User: What is the target, and where does the binder sit on it?

Expert: The target is an ABM domain-containing protein from Alphaproteobacteria. The site is a largely helical surface with adjoining loop and strand residues. All structures and outcomes here are model predictions, so experiments might show something different.

User: The binder is an antibody Fv, numbered sequentially along each chain.

Target sequence: MAKIVISAQIDLDPAKREEALKSAQKWIDGALSQDGCIHYDWSADLNNPARVNVFEEWESEESLAHHFANKEYAGMLAHMGSFGIENAVSKKYRVDAEGPVYNAEGKPSEQFD

Starting design: VH: QVQLVQSGAEVKKPGSSVKVSCKASGYTFTKYLSHWVRQAPGQGLEWIGVIVPELDVIAYNQKFKGRATITADKSTSTAYMELSSLRSEDTAVYYCARNPFPETYPEDSSPVWGQGTLVTVSS VL: QIQLTQSPSSLSASVGDRVTITCSASSSINYVYWYQQKPGKAPKAWIYKTSNLQSGVPSRFSGSGSGTDYTLTISSLQPEDFATYYCQQSLFLLFTFGGGTKVEIK

Folding the sequences together gives this model.
């Protein structure tokens, strides 16, 4: 089963972004506890004070589907929505290969073994 | 079959409050979003807010924040919307709606609307 | 807040006409939903996720678009299609409705 990676950007009122992220912990903890959740990261963008960057990694499409049906997903959507979303974009990627950026010699490598 | 049955029409004075109920049947109430939308006479649809009943998480249209209170009673599968400090421009038909999450999929998650509740605010 | 602008606000058309309704968002969105409403009735779900017809919706209806620009098209207008059509977006549960397009008999 192929892993799924999600990359998203959400723009909020810059004055509300910190509060929105700090108060989201229970939904983040909920998502991290779900079977098949590998990474679930919501972070403030240093270069754009309105922007939240989201990175997720799921073991499979099935684990992601269970997440989308879960109350923690709905809670996070409602939570972020309550702070006023000005823009949002997201993409998902089906992973066909993964490997370290640095090879056994410690050098960066664009090749997959 | 999925059904949303709302409370009856109300006539209210300016400055008072109204609480509209929406009884759900035919689905697992807590697994769906419960939205409130209104429509003033001859006007378009205006979103008021949403509750996620399982989580008691609520989002409001900013226009109504501070005046609207959305709640749910899980034991009776009933959503409520209370609007306070009523004015004549709050005269409208108020709808509840069950909605799926935008990103979730199954086929039985089609949006469903209640029959509407007319609230008339007059002196 | 994302705003949706529908055009036209009303139109008059004859049975058999091709009708196109536009919905423009103030910033990029993922999907648009369309509702049909007849006088005195609750809105009905019509098209979901831009282009998918709800069960029971005739194939003469179609939806398309992306980014900020979306359309609903009726290929050959029928008497039962005279209604008001609303677009709606739901980015992170923030629902916004367009102002509506009233389709009237000519």
């Amino acid at each position: 089963m192929a892993k799924i990676v999600i990359s998203a950007q959400i723009d909020l009122d810059p004055a509300k972004r910190e509060e929105a992220l700090k108060s989201a912990q229970k939904w983040i903890d909920g998502a991290l506890s779900q079977d098949g959740c590998i990474h679930y990261d919501w972070s403030a963008d240093l270069n754009n004070p309105a922007r939240v960057n989201v990175f997720e990694e799921w073991e499979s499409e099935e684990s992601l589907a269970h997440h989308f049906a879960n109350k923690e997903y709905a809670g996070m959507l409602a939570h972020m929505g309550s702070f006023g979303i000005e823009n949002a974009v997201s993409k998902k990627y089906r992973v066909d290969a993964e490997g370290p950026v640095y090879n056994a010699e410690g050098k960066p490598s664009e090749q997959f073994d | 079959q999925v059904q949303l049955v709302q409370s009856g029409a109300e006539v209210k004075k300016p400055g008072s409050s109204v609480k509209v109920s929406c009884k759900a049947s035919g689905y697992t109430f807590t697994k769906y979003l419960s939205h409130w939308v209104r429509q003033a006479p001859g006007q378009g649809l205006e979103w008021i807010g949403v509750i996620v009943p399982e989580l008691d998480v609520i989002a409001y249209n900013q226009k109504f924040k501070g005046r609207a209170t959305i709640t749910a009673d899980k034991s009776t599968s009933t959503a409520y919307m209370e609007l306070s400090s009523l004015r004549s421009e709050d005269t409208a038909v108020y709808y509840c709606a069950r909605n799926p999450f935008p990103e979730t999929y199954p086929e039985d998650s089609s949006p469903v609307w209640g029959q509407g509740t007319l609230v008339t605010v007059s002196s | 807040q994302i705003q949706l602008t529908q055009s036209p606000s009303s139109l008059s058309a004859s049975v058999g006409d091709r009708v196109t309704i536009t919905c423009s968002a103030s910033s990029s969105i993922n999907y648009v939903y369309w509702y049909q409403q007849k006088p005195g009735k609750a809105p009905k779900a019509w098209i979901y996720k831009t282009s998918n017809l709800q069960s029971g919706v005739p194939s003469r209806f179609s939806g398309s678009g992306s980014g900020t620009d979306y359309t609903l098209t009726i290929s050959s207008l029928q008497p039962e299609d005279f209604a008001t059509y609303y677009c709606q977006q739901s980015l992170f549960l923030l629902f916004t409705f367009g102002g509506g397009t009233k389709v009237e008999i000519k």

What does the starting interface look like?

Expert: In CDR-L3, VL Phe92 nestles among target Ile10, Leu77, Met80, Ile85 and Ala88. VL Leu93 meets target Leu77 and Ala78, and VL Leu94 covers target Gly81. In CDR-H2, VH Leu55 lies against target Lys71 and Ala74, and VH Val57 against target Trp27 and Ala78. In CDR-H3, VH Phe101 touches target Ala74, and VH Glu103 touches target Tyr73.

User: The first round swaps VL leucine 94 to arginine. Does that raise predicted binding?

Expert: It does, and this variant becomes the working design. Both side chains rest on target Gly81, so the contacts don't explain the gain. Glycine leaves the helix backbone exposed, which may suit arginine's long reach and flat end.

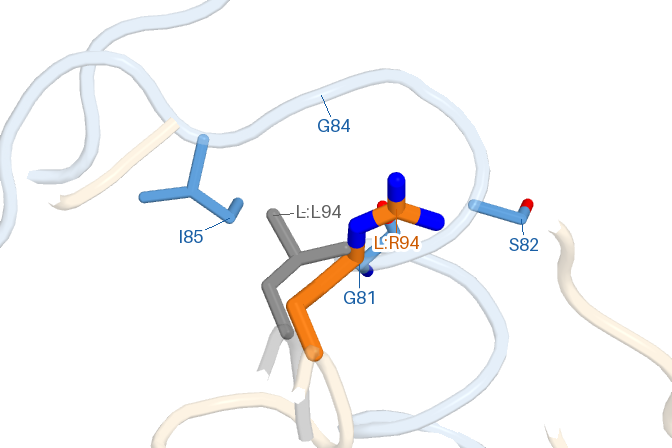
VL leucine 94 to arginine near target Gly81, Ser82, Gly84 and Ile85, with the old side chain gray, the new one orange and target residues blue. The close-ups each come from a single predicted structure, whose polar contacts are dashed; only those that persist from model to model count as bonds in the text.

User: How does predicted affinity change with VL phenylalanine 92 to isoleucine?

Expert: It falls, so phenylalanine stays. The ring contacts target Ile10, Leu77, Met80, Ile85 and Ala88, whereas the isoleucine variant cannot be placed reliably. Isoleucine is also hydrophobic, but probably too small and differently shaped to span this patch.

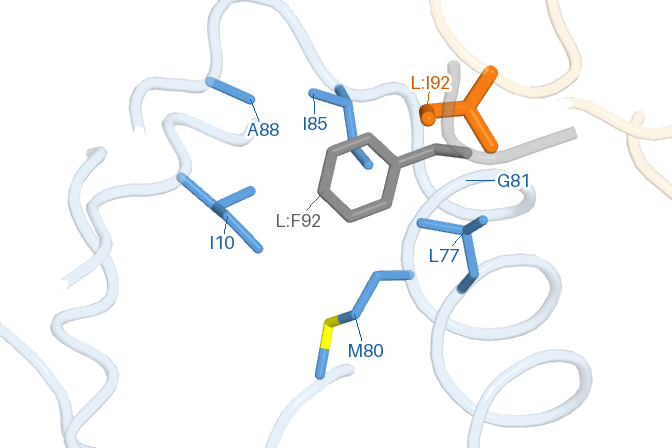
VL phenylalanine 92 to isoleucine, with target Ile10, Leu77, Met80, Ile85 and Ala88.

User: Is the variant with VL leucine 93 to valine a poorer binder than the working design?

Expert: Yes, it is predicted to be poorer, and leucine is kept. In the working design, VL Leu93 leans on target Ala78. With valine, the binding arrangement is uncertain. Its shorter side chain may fall short of the helix.

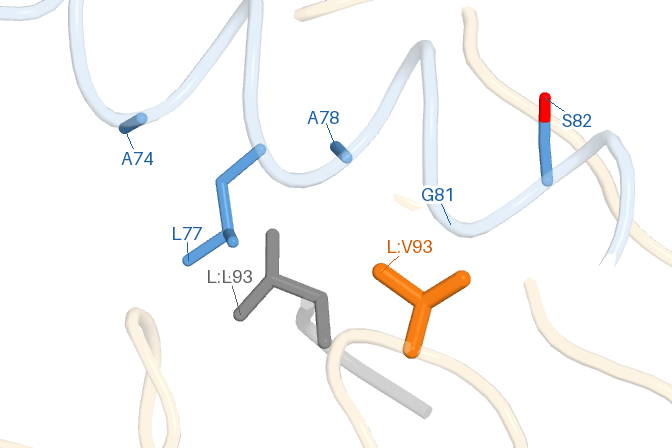
VL leucine 93 to valine, with target Ala74, Leu77, Ala78 and Gly81.

User: Does swapping VL leucine 93 to glycine raise binding?

Expert: It doesn't; it lowers predicted binding sharply, and the swap is dropped. The side chain that meets target Ala78 is gone, and no dependable model of the complex emerges. Glycine offers no side-chain packing and may also loosen the loop carrying VL Phe92.

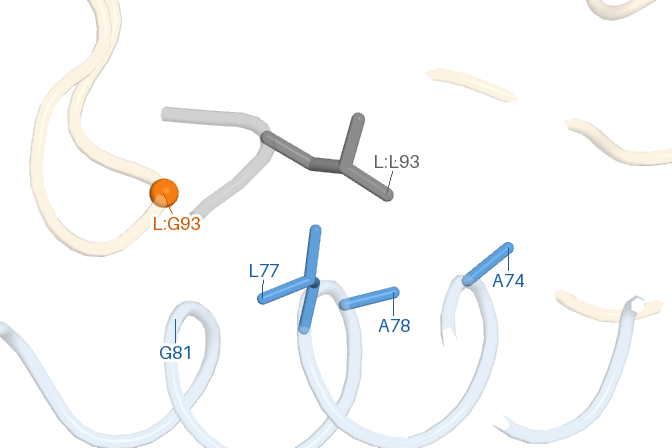
VL leucine 93 to glycine, laid onto the earlier design's pose, with target Ala74, Leu77, Ala78 and Gly81.

User: What happens to affinity with VH threonine 104 to serine?

Expert: Predicted affinity holds steady, and the working design keeps threonine. This CDR-H3 residue only grazes target Phe68 and Ala69, and serine makes no lasting contact. The lost methyl group seems to contribute little.

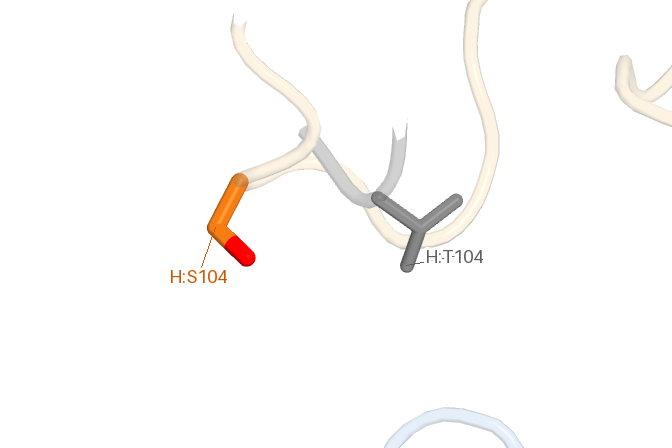
VH threonine 104 to serine, with the old binder laid onto the new pose and no target residue near enough to draw.

User: Does VH leucine 55 to phenylalanine make a poorer binder?

Expert: No, it makes a far better predicted binder, which becomes the working design. Leucine touches target Lys71 and Ala74, while phenylalanine lies along target Ala69, Asn70 and Lys71. VH Val57 also gains contact with target Gly75, and VH Phe101 with target Leu77. The broad ring plausibly fits this junction of helix and loop better and helps its neighbors settle.

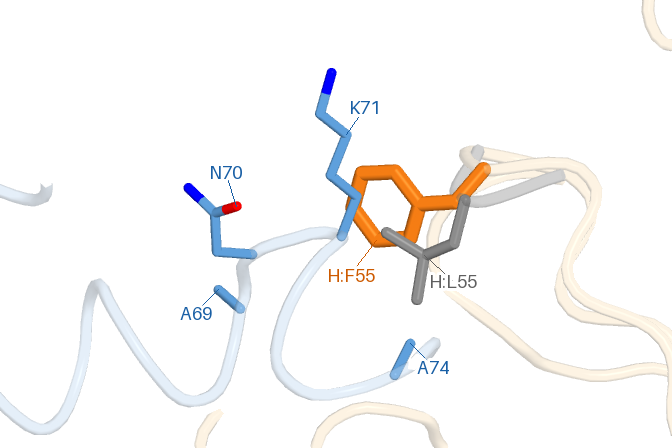
VH leucine 55 to phenylalanine, with the old binder laid onto the new pose, beside target Ala69, Asn70, Lys71 and Ala74.

User: Say whether VH phenylalanine 101 to serine raises binding.

Expert: It doesn't; modelled binding weakens, so phenylalanine remains. The ring covers target Tyr73, Ala74 and Leu77, and serine holds no stable contact. VH Phe55 also loses target Ala69, and VH Pro102 loses target Phe68. VH Glu103 picks up target Ala69, and VL Ile2 forms a backbone hydrogen bond with target Ile85, but these apparently cannot replace the lost nonpolar packing.

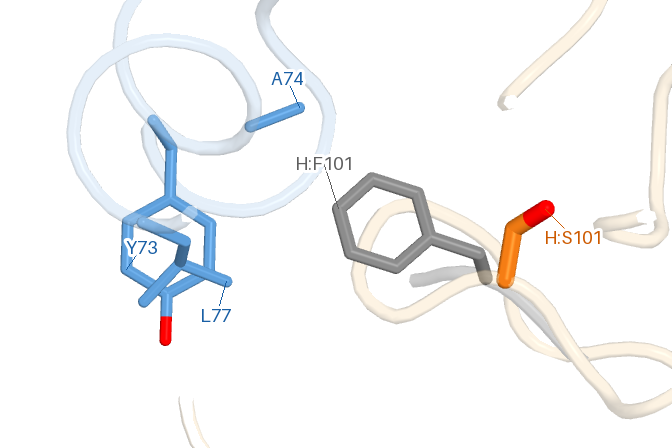
VH phenylalanine 101 to serine, with target Tyr73, Ala74 and Leu77.

User: Describe the change in affinity from VH proline 111 to leucine.

Expert: Predicted affinity rises, and the swap is carried forward. Neither residue at this CDR-H3 position keeps contact with the target, so the effect looks indirect. VH Phe101 gains target Ala69 and loses target Leu77, while VL Leu91 gains target Ile85 and Ala88. Replacing a rigid proline may let the loops seat differently.

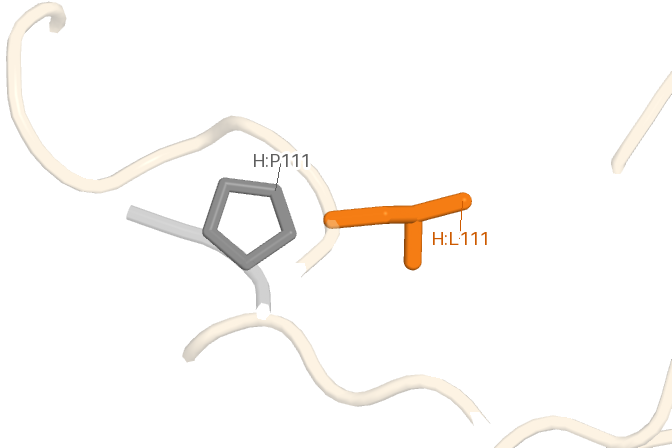
VH proline 111 to leucine, with no target residue close enough to show.

User: Is the variant with VH valine 52 to leucine a poorer binder?

Expert: No, it is predicted to be equivalent, and valine stays. In CDR-H2, valine has no consistent target contact, and leucine just brushes target Ala74. VH Phe101 gains target Tyr73, while VL Gln1 loses a backbone hydrogen bond with target Ile85. These shifts may be minor or may cancel.

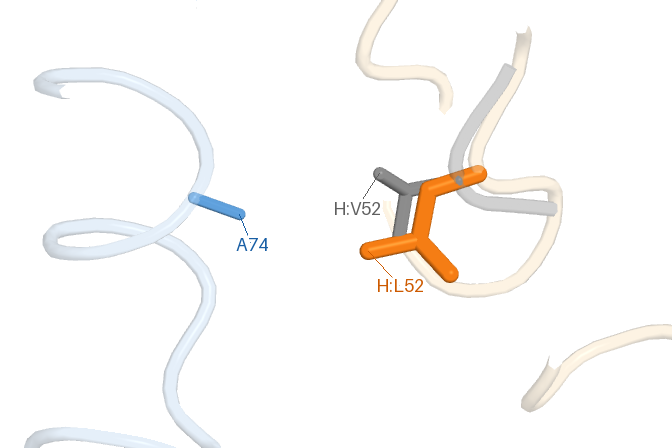
VH valine 52 to leucine, with target Ala74.

User: Does VL phenylalanine 92 to glutamine raise binding?

Expert: It doesn't; computed binding drops steeply, and the working design is unchanged. Phenylalanine sits among target Ile10, Leu77, Met80 and Ile85, while the glutamine variant has no trustworthy placement. A polar amide is probably costly to bury among these greasy side chains. Together with the isoleucine round, this suggests that both shape and hydrophobicity matter.

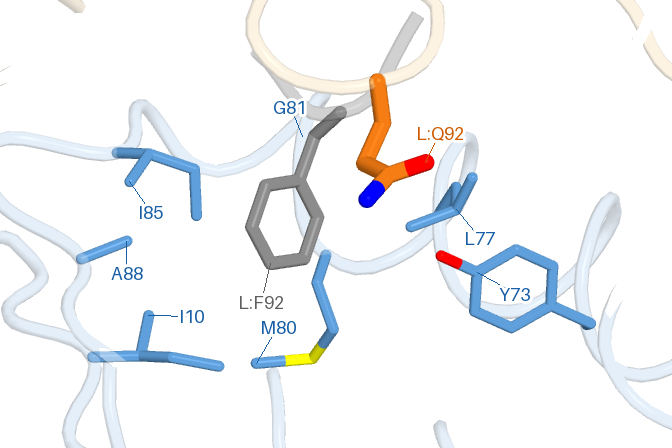
VL phenylalanine 92 to glutamine, laid onto the earlier design's pose, with target Ile10, Leu77, Met80 and Ile85.

User: How does affinity respond to VH phenylalanine 55 to aspartate?

Expert: Predicted affinity falls, so the ring is retained. Phenylalanine spans target Ala69, Asn70 and Lys71, but aspartate keeps only the lysine contact. VH Phe101 also shifts from target Ala69 to Tyr73 and Leu77. No salt bridge to the lysine appears, and covering this surface seems to count for more than offering an opposite charge.

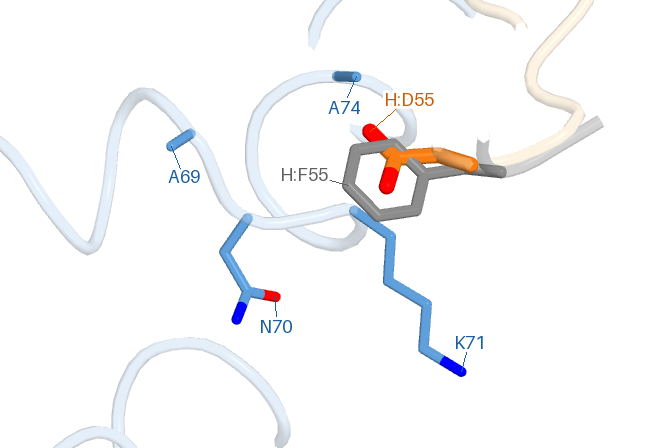
VH phenylalanine 55 to aspartate, with target Ala69, Asn70, Lys71 and Ala74.

User: Does VL arginine 94 to serine give a poorer binder than the working design?

Expert: Yes, it is expected to bind less well, and arginine stays. In the current working design, arginine both rests on target Gly81 and hydrogen bonds to its backbone. Serine hardly reaches that residue, which likely explains the loss. Elsewhere, VH Ala59 gains target Ala78, and VH Pro102 loses target Phe68.

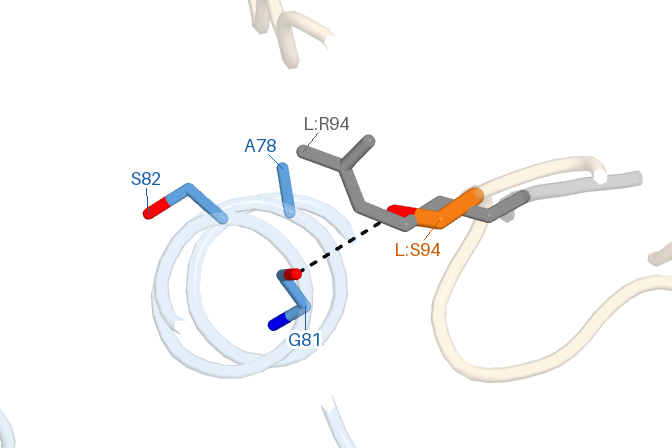
VL arginine 94 to serine, with target Ala78, Gly81 and Ser82.

User: Does VL arginine 94 to phenylalanine raise binding?

Expert: It doesn't; predicted binding is flat, and the swap is not adopted. The hydrogen bond to target Gly81 disappears, but the ring lies across both Gly81 and Ser82. Broader packing may make up for the missing bond.

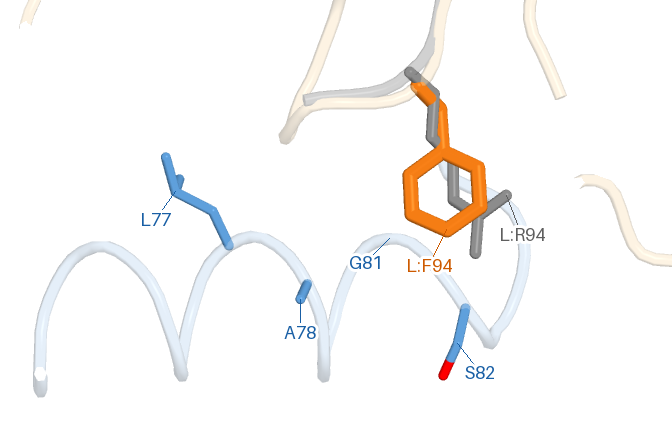
VL arginine 94 to phenylalanine, with target Leu77, Ala78, Gly81 and Ser82.

User: What does VL arginine 94 to histidine do to affinity?

Expert: Predicted affinity stays about level, so arginine remains. Histidine lacks the hydrogen bond but touches target Ala78 as well as Gly81, and VH Ala59 also gains target Ala78. Arginine, phenylalanine and histidine all carry a flat group, which leucine and serine lack, so that shape may be what suits the exposed backbone.

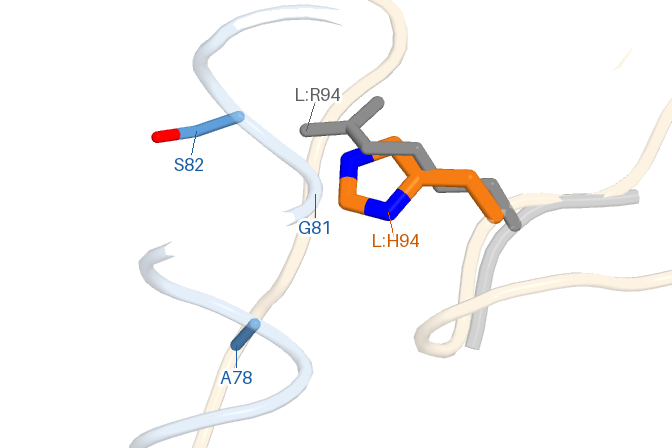
VL arginine 94 to histidine, with target Ala78, Gly81 and Ser82.

User: Which design comes out best overall?

Expert: It is the working design that combines VL leucine 94 to arginine, VH leucine 55 to phenylalanine and VH proline 111 to leucine. It is predicted to bind far better than the start, and its interface is modelled with confidence.

Final design: VH: QVQLVQSGAEVKKPGSSVKVSCKASGYTFTKYLSHWVRQAPGQGLEWIGVIVPEFDVIAYNQKFKGRATITADKSTSTAYMELSSLRSEDTAVYYCARNPFPETYPEDSSLVWGQGTLVTVSS VL: QIQLTQSPSSLSASVGDRVTITCSASSSINYVYWYQQKPGKAPKAWIYKTSNLQSGVPSRFSGSGSGTDYTLTISSLQPEDFATYYCQQSLFLRFTFGGGTKVEIK

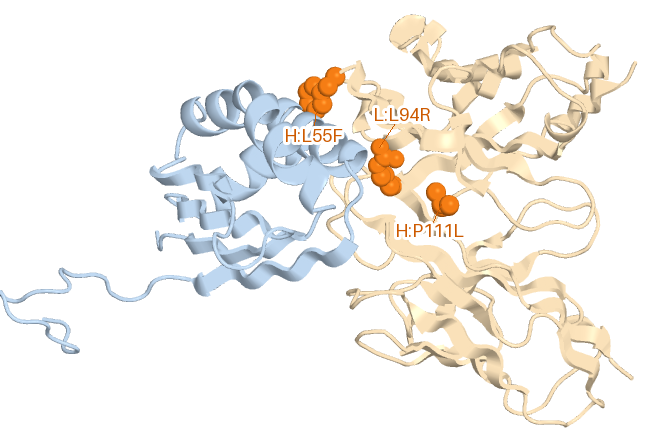
The whole final complex, with the target pale blue, the binder pale orange and side chains that differ from the start as orange spheres.

User: So what does this target want from a binder?

Expert: The predictions favor broad, mostly nonpolar packing. In VL, that means phenylalanine at 92 against target Ile10, Leu77, Met80 and Ile85, leucine at 93 against target Leu77 and Ala78, and arginine or an aromatic ring at 94 over target Gly81. VL Gln1, Ile2 and Ser27 add hydrogen bonds along target Ile85 and Glu86, though no swap tests them.

In VH, the predictions favor phenylalanine at 55 along target Ala69 to Lys71, phenylalanine at 101 near target Ala74, and leucine over proline at 111, away from direct contact. Conservative swaps at VH 52 and 104 make little difference.

They argue against shortening VL 93, especially to glycine, placing serine at VL 94, or putting small polar residues at VH 55 or 101. At VL 92, even hydrophobic isoleucine costs predicted affinity, and polar glutamine costs a great deal.